# Editing a nanobody against a Microbacterium HNH protein

A tryptophan sits in a loop of the target, an HNH endonuclease signature motif containing protein from Microbacterium, and offers its broad ring to a nanobody. Every structure and binding outcome here is a computed prediction, untested by experiment.

The target: MLSPRNRGDSSATRRASMSSAIPAKVRRAVAERSGGQCERCFSAGPLELHHRKFRSRGGKHTVENLVALCGWGNHTGCHGKAHTDGDGGWSVHSWDNPRHIPVRDDAGRLWWLLPNATRQEVTEPPF

The starting nanobody: DVQLVESGGGLVQPGGSLRLSCAASESIFSNSYVAWYRQGPGEQRELVAVIVTRDVTTYADSVKGRFTISRDNAKNMVYLLMSNLRPEDTAVYYCNRVGSDPWGQGTQVTVSS

Structure prediction before any mutation:
């Protein structure tokens, strides 16, 4: 976790800071969108923020790119799954645009992740 | 991983049309996102179009209104219909499942008078 405000998991395995941590406003917005649950499997356990476009691939700290997932580090839970198999929009390449790639939750629902920090179930394109 | 093979490229005049095909070596997984990408000379690869379901598609701004992505699940095919082609559309075109690392060889599209 990169946020100084996360509870329960916020201090255990902080990675060395790159040029920036995820802004607190963005962290709060993603947490509110998720409702305290993993956005893929709905687990109410500790969550970490995952960049769908990885930071190493140019991914930005935006609400369309960030998702709250269970597990820790890049190794366990839905967070680990996103790093090993990004099917369903949970990981994308450097040339992908997260606004154009919805996520698929474990109930089979598809969601656009919108710049206003909401999610919209896919019934029509948001653009 | 499912291997996807691109075809249908060629030389076409500006304003012309082409239909690219993307064939899977195995059945495309249910609900797999499939996309077309392109890489022009000296350019980085860029997303062109995504098909999420038969009815849900997205497009890069540069191709909206000119390109159409579609899927035929019975034939295990994804298509890109390209209309009103411009010289800027010249590129190698690739199809892939979003997030998949293996890439095919692509199909060359050249728009030139």
């Amino acid at each position: 976790m990169l946020s100084p405000r996360n509870r329960g998991d916020s201090s255990a395995t902080r990675r060395a800071s790159m040029s920036s941590a995820i802004p607190a406003k963005v962290r709060r917005a993603v947490a509110e969108r998720s409702g305290g649950q993993c956005e893929r499997c709905f687990s109410a356990g500790p969550l970490e923020l995952h960049h769908r476009k990885f930071r190493s691939r140019g991914g930005k700290h935006t609400v369309e790119n960030l998702v709250a997932l269970c597990g820790w580090g890049n190794h366990t839970g839905c967070h680990g799954k996103a790093h090993t198999d990004g099917d369903g929009g949970w990981s994308v390449h450097s040339w992908d645009n997260p606004r154009h790639i919805p996520v698929r939750d474990d109930a089979g629902r598809l969601w656009w992740l919108l710049p206003n920090a909401t999610r919209q179930e896919v019934t029509e394109p948001p653009f | 991983d499912v291997q996807l093979v691109e075809s249908g490229g060629g030389l076409v005049q500006p304003g012309g049309s082409l239909r690219l095909s993307c064939a899977a070596s195995e059945s495309i997984f249910s609900n797999s996102y499939v996309a077309w990408y392109r890489q022009g000379p000296g350019e980085q690869r860029e997303l062109v179009a995504v098909i999420v379901t038969r009815d849900v598609t997205t497009y890069a701004d540069s191709v909206k209104g000119r390109f159409t992505i579609s899927r035929d699940n019975a034939k295990n095919m994804v298509y890109l219909l390209m209309s009103n082609l411009r010289p800027e559309d010249t590129a190698v075109y690739y199809c892939n499942r979003v997030g998949s690392d293996p890439w095919g060889q692509g199909t060359q599209v050249t728009v030139s008078s």

Numbering runs sequentially along each chain, not by an antibody scheme. That tryptophan is the target's Trp95, and the nanobody's framework residues Tyr37, Arg45 and Trp103 gather against it. Each trial edits the parent, the best nanobody so far, and is compared with it.

Trial 1. Val98→Leu, in CDR3, is predicted to impair binding. The parent's valine rests against the target's Ile101, but the leucine variant has no reliable docked position. Leucine is also hydrophobic, so its extra length or different branching may be the problem.

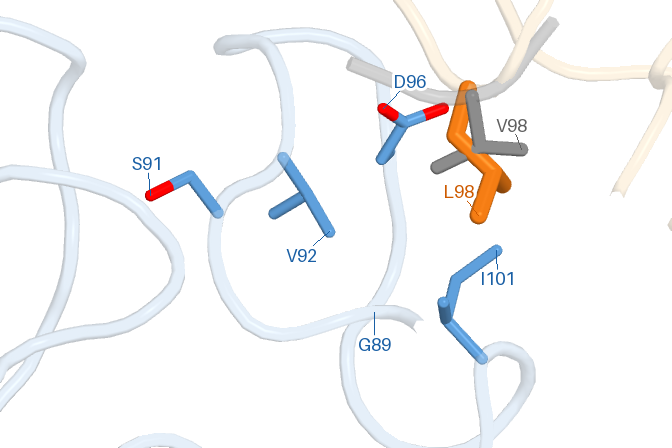
Val98→Leu overlaid on the parent's pose near target Val92, Asp96 and Ile101, with the old side chain gray, the new one orange and target residues blue. In every panel, a dashed line is a polar contact in that particular model; the text counts only contacts that most of the models share.

Trial 2. With Asp101→Glu in CDR3, predicted binding is weaker. The aspartate hydrogen-bonds to the target's His93, while the glutamate variant cannot be placed with confidence. The charge is the same, so the extra carbon may carry the carboxylate out of position.

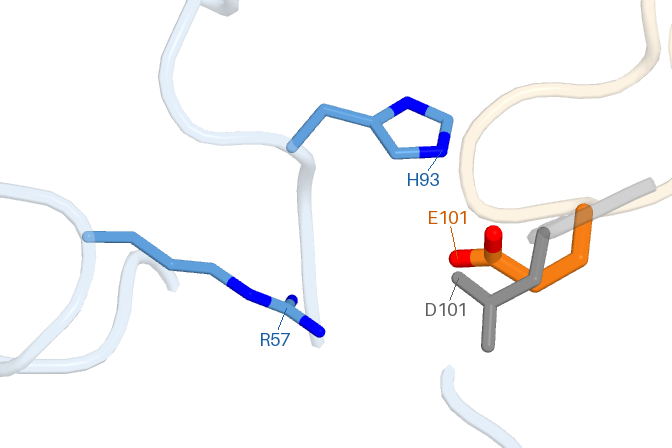
Asp101→Glu with target Arg57 and His93.

Trial 3. Val98→Asn makes the nanobody less likely to bind, by the model. No dependable pose emerges. A polar amide is probably a poor substitute for valine's hydrocarbon against the target's Ile101.

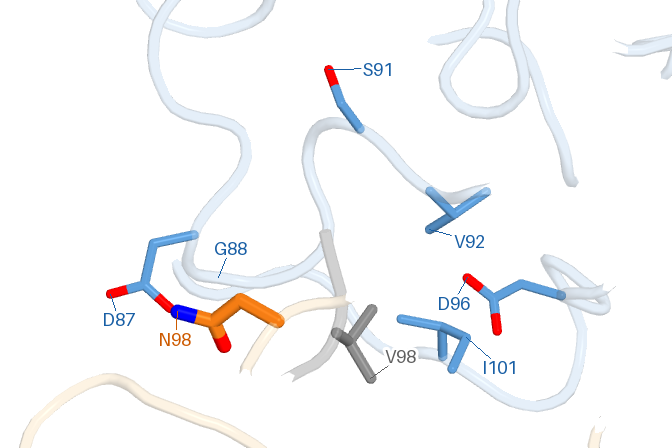
Val98→Asn overlaid on the parent's pose near target Val92, Asp96 and Ile101.

Trial 4. Gly99→Gln, in CDR3, is expected to reduce affinity. The glycine only grazes the target's Ser91 and His93, and glutamine leaves the docking uncertain. Its amide may find no suitable partner here.

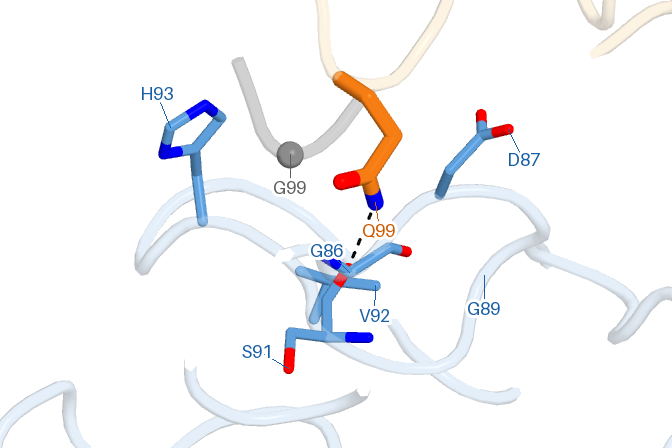
Gly99→Gln with target Ser91, Val92 and His93.

Trial 5. After Asn31→Gly in CDR1, predicted binding is essentially unchanged. Both residues hydrogen-bond to the target's Arg104 through their own backbone, which suggests the side chain adds little. The parent keeps asparagine.

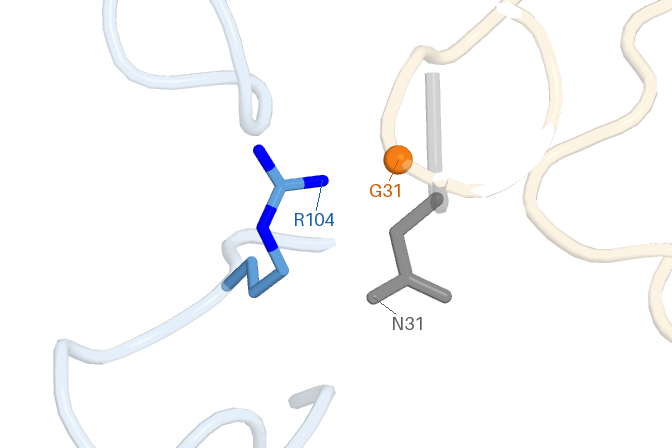
Asn31→Gly with target Arg104.

Trial 6. Gly99→Thr is predicted to impair binding. Glycine's light touch on the target's Ser91 and His93 gives way to an unreliable pose. Threonine is polar and branches next to the backbone, and either feature might suit this spot poorly.

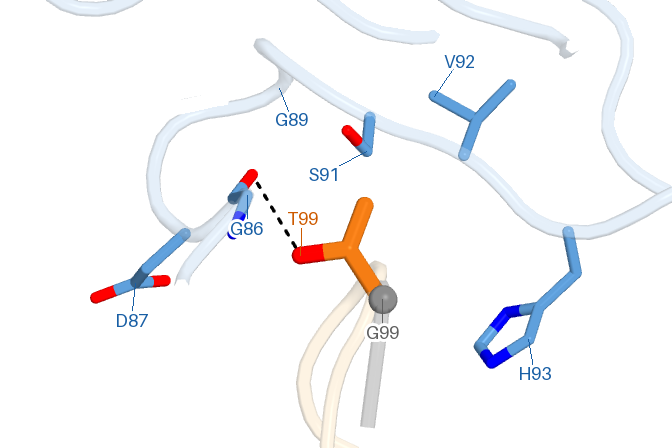
Gly99→Thr with target Ser91, Val92 and His93.

Trial 7. Predicted binding is reduced by Val98→Phe. As with leucine and asparagine, the model finds no convincing complex. Together, these edits suggest that the space beside the target's Ile101 suits something compact and nonpolar.

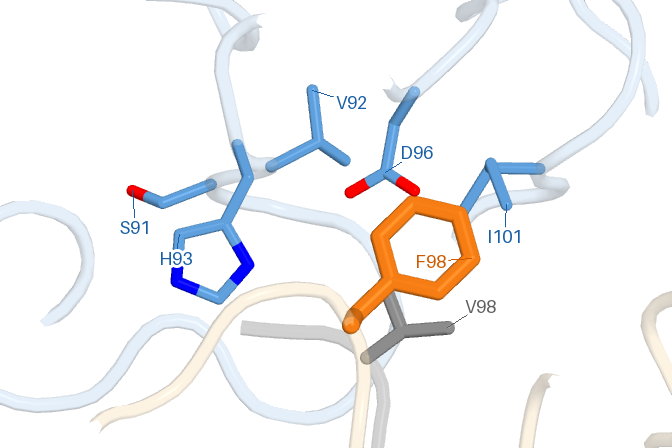
Val98→Phe overlaid on the parent's pose near target His93, Asp96 and Ile101.

Trial 8. Thr53→Pro, in CDR2, is expected to enhance affinity. Threonine hardly reaches the target's Leu110, whereas proline packs against it. The ring supplies a nonpolar surface and may also steady the loop. This variant becomes the parent.

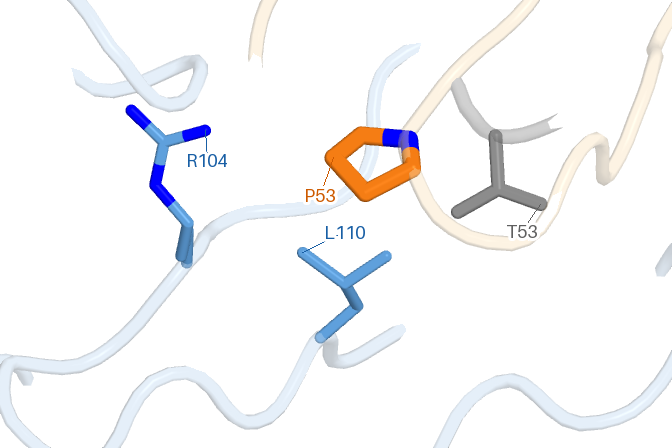
Thr53→Pro with target Arg104 and Leu110.

Trial 9. With Tyr33→Phe in CDR1, predicted binding is much stronger. Tyrosine hydrogen-bonds to the target backbone at Gly88, Pro102 and Arg104. Phenylalanine gives up those bonds, keeps the packing on Gly88, Gly89, Ile101, Pro102 and Leu110, and adds packing on Arg104. Elsewhere, the nanobody's Leu47 meets target His100, its Lys64 bonds to the backbone of target Phe127, and its Gly99 backbone bonds to target His93. Losing the hydroxyl may let the ring, and with it the whole nanobody, settle more closely. The edit joins Pro53 in the parent.

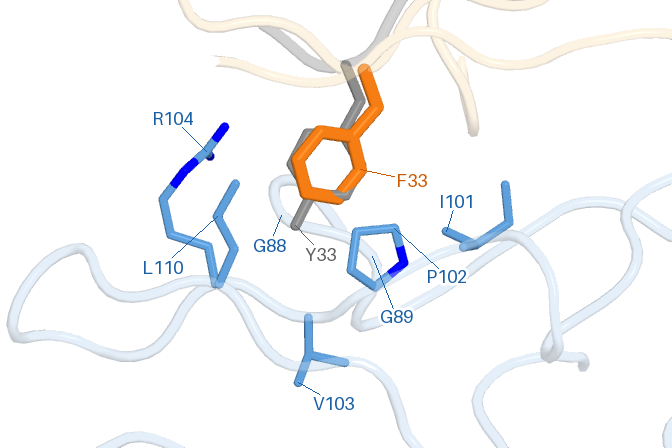
Tyr33→Phe with target Gly88, Ile101, Pro102, Arg104 and Leu110.

Trial 10. Asn31→Ile leaves the design less likely to bind, by the model. The backbone bond to target Arg104 survives. However, the nanobody's Lys64 loses its bond to target Phe127, and its Thr58 switches its bond with target His100 to that residue's backbone. Since glycine is tolerated, isoleucine's bulk may shift the fit.

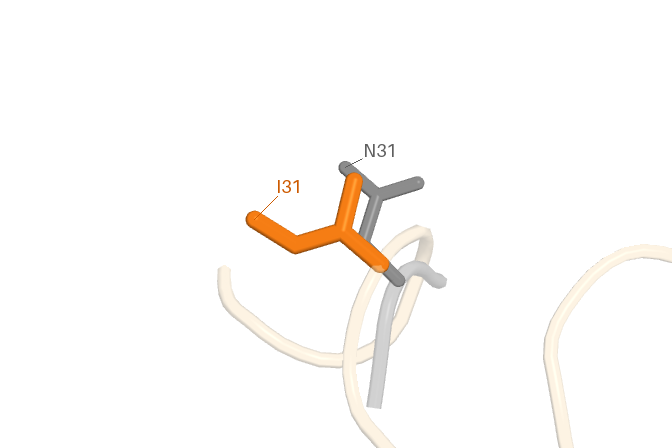
Asn31→Ile, with no target residue close enough to draw.

Trial 11. Phe33→Leu is expected to reduce affinity. Leucine still touches the target's Gly88 and Pro102 but loses Gly89, Ile101, Arg104 and Leu110. It apparently cannot span the patch as a flat ring does.

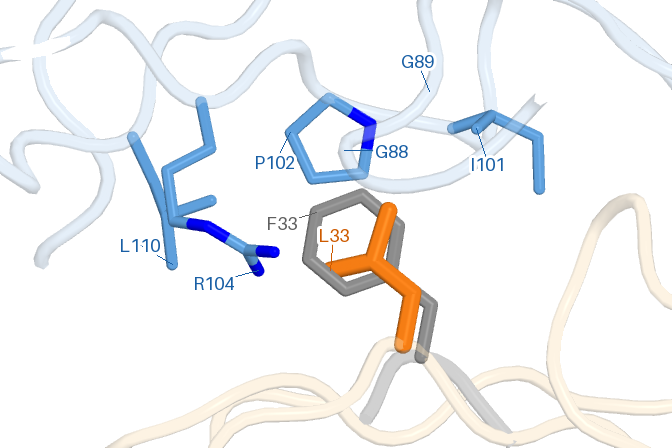
Phe33→Leu with target Gly88, Ile101, Pro102, Arg104 and Leu110.

Trial 12. Predicted binding is far weaker with Val56→Pro in CDR2. In the parent, valine lies against Val122, Glu124 and Pro125, near the target's C-terminus. Proline holds no lasting contact, and the nanobody docks differently, perhaps because the constrained backbone reshapes CDR2.

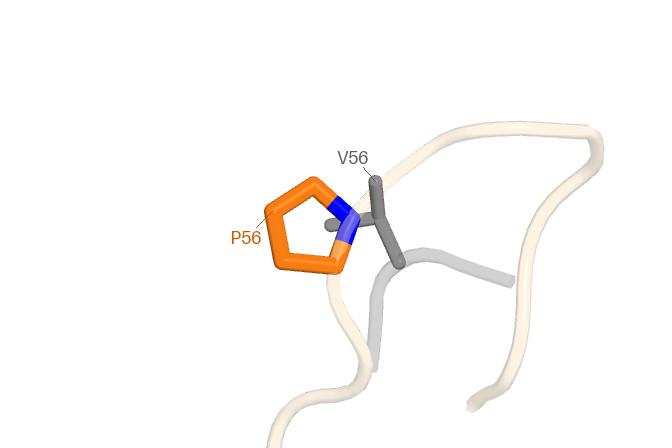
Val56→Pro with the parent overlaid on the new pose and no target residue close enough to draw.

Trial 13. Pro53→Ile is predicted to impair binding severely. Isoleucine still packs on target Leu110, and the nanobody's Thr58 gains a bond to the backbone of target His100, but its Gly99 loses the bond to target His93. These changes hardly explain so large a drop. Proline's rigidity may matter more than simply touching Leu110.

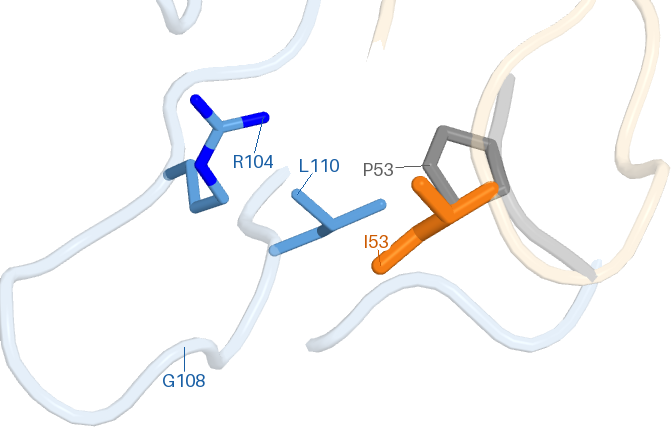
Pro53→Ile with target Arg104, Gly108 and Leu110.

Trial 14. Tyr59→Ser, in CDR2, leaves predicted binding about the same. Either residue only brushes the target's His100, so the ring seems to contribute little to the interface. Tyrosine stays in the parent.

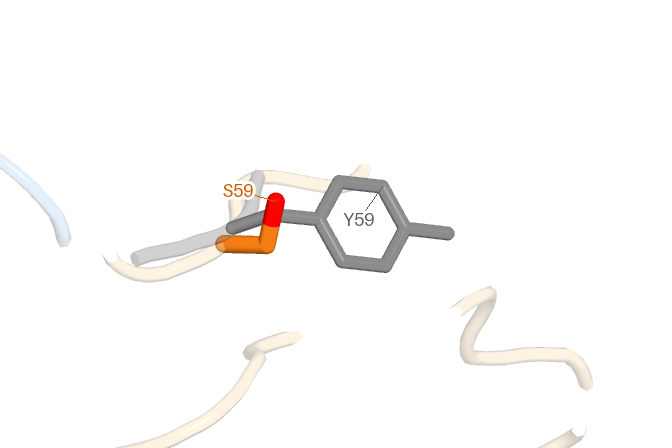
Tyr59→Ser, with no target residue close enough to draw.

Trial 15. Gly99→Met makes the nanobody more likely to bind, by the model. Glycine's backbone bond to target His93 is replaced by packing along Ser91, Val92 and His93. The nanobody's Ser100 and Asp101 also lose their bonds to that histidine, so the packing apparently outweighs them. Unlike glutamine and threonine, tried on an earlier parent, methionine is nonpolar, and its flexible chain may mould to this loop. The edit is carried forward.

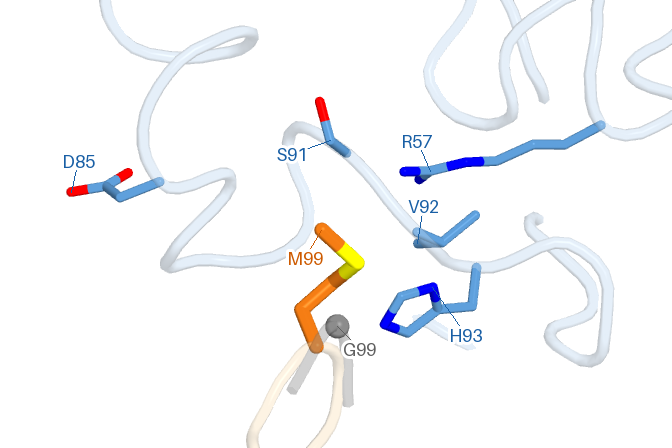
Gly99→Met with target Ser91, Val92 and His93.

Trial 16. Phe33→Lys is expected to reduce affinity sharply. The parent's ring covers the target's Gly88, Ile101, Pro102, Arg104 and Leu110, while the lysine variant has no trustworthy pose. A positive charge is probably unwelcome on a largely nonpolar patch beside an arginine.

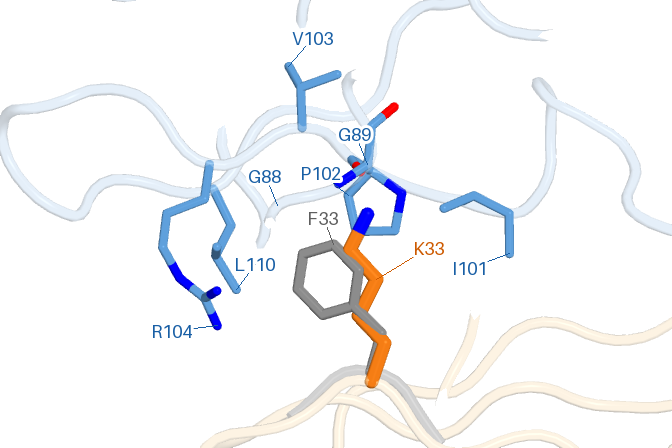
Phe33→Lys overlaid on the parent's pose near target Ile101, Pro102, Arg104 and Leu110.

Trial 17. With Val56→Leu, predicted binding is greatly reduced. Leucine keeps the target's Val122, Glu124 and Pro125 and adds Thr123. But the nanobody's Thr58 loses target Pro126, and its Lys64 loses the bond to target Phe127. The longer side chain may push the target's tail away from these neighbours.

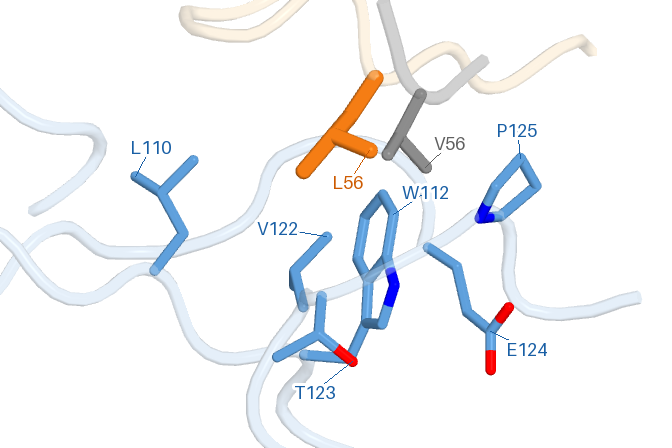
Val56→Leu with target Val122, Thr123, Glu124 and Pro125.

Trial 18. Phe33→Met is predicted to impair binding. Like leucine, methionine keeps the target's Gly88 and Pro102 but misses Ile101, Arg104 and Leu110. A new contact between the nanobody's Met99 and target Gly86 does not make up the difference. Hydrophobicity alone again seems insufficient.

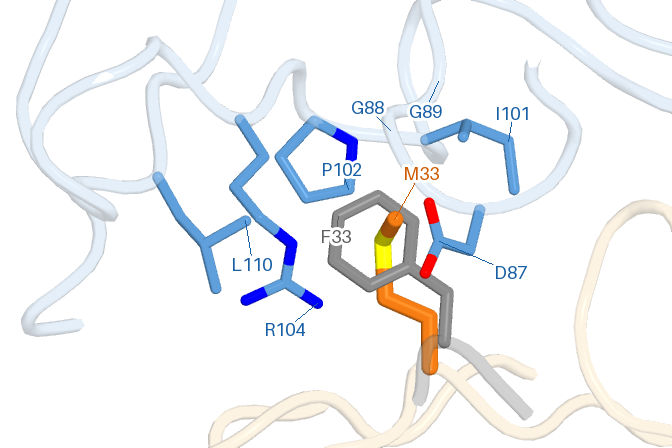
Phe33→Met with target Gly88, Ile101, Pro102, Arg104 and Leu110.

Trial 19. Val50→Leu, in CDR2, makes the design much less likely to bind, by the model. Both residues touch target Ile101, but with leucine the nanobody's Tyr37 stops packing on target Asp96, and its Leu47 stops packing on target Asn97 and His100. The added bulk may prop the framework away from the target.

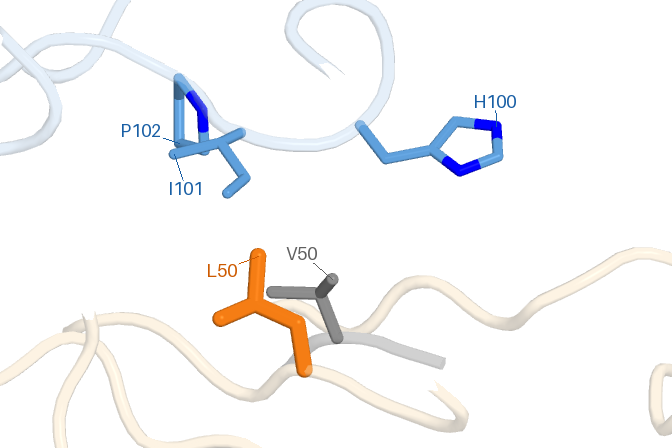
Val50→Leu with target His100, Ile101 and Pro102.

The best design carries Tyr33→Phe + Thr53→Pro + Gly99→Met. Its modelled interface is confident, and its predicted binding is far stronger than the starting nanobody's.

Its sequence: DVQLVESGGGLVQPGGSLRLSCAASESIFSNSFVAWYRQGPGEQRELVAVIVPRDVTTYADSVKGRFTISRDNAKNMVYLLMSNLRPEDTAVYYCNRVMSDPWGQGTQVTVSS

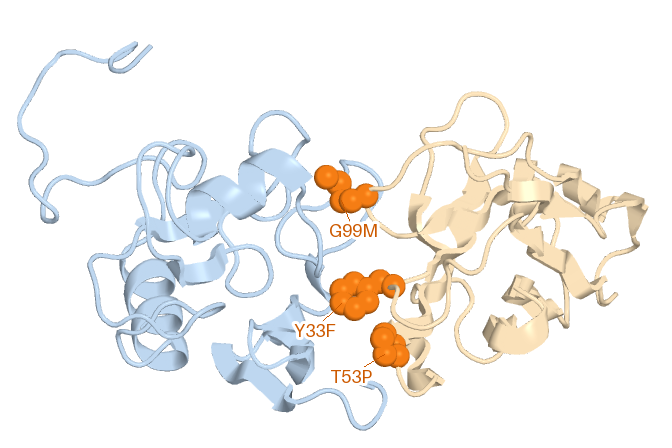
The final complex, with the target pale blue, the nanobody pale orange and the changed side chains as orange spheres.

## What this target wants

The predictions favor an aromatic ring without a hydroxyl at nanobody position 33, spanning the target's Gly88, Ile101, Pro102, Arg104 and Leu110. They favor proline at 53 against target Leu110, and flexible, nonpolar methionine at 99 along target Ser91 to His93. Compact valines are preferred at 50 and 98, both on target Ile101, and at 56 against the target's tail.

The modelled interface also rests on nanobody residues that no trial edits. Tyr37, Arg45, Leu47 and Trp103 meet the loop around target Trp95, Thr58 engages target His100, and Lys64 reaches target Phe127. Nanobody positions 31 and 59 appear to tolerate smaller residues, though with no gain.

The predictions argue against enlarging those three valines, against asparagine at 98 or proline at 56, and against aliphatic or positively charged side chains at 33. They also disfavor isoleucine at 31 or 53, glutamine or threonine at 99, and glutamate at 101. Overall, they favor nonpolar side chains that fit their patch closely, even at the cost of hydrogen bonds, provided the neighbouring contacts stay seated.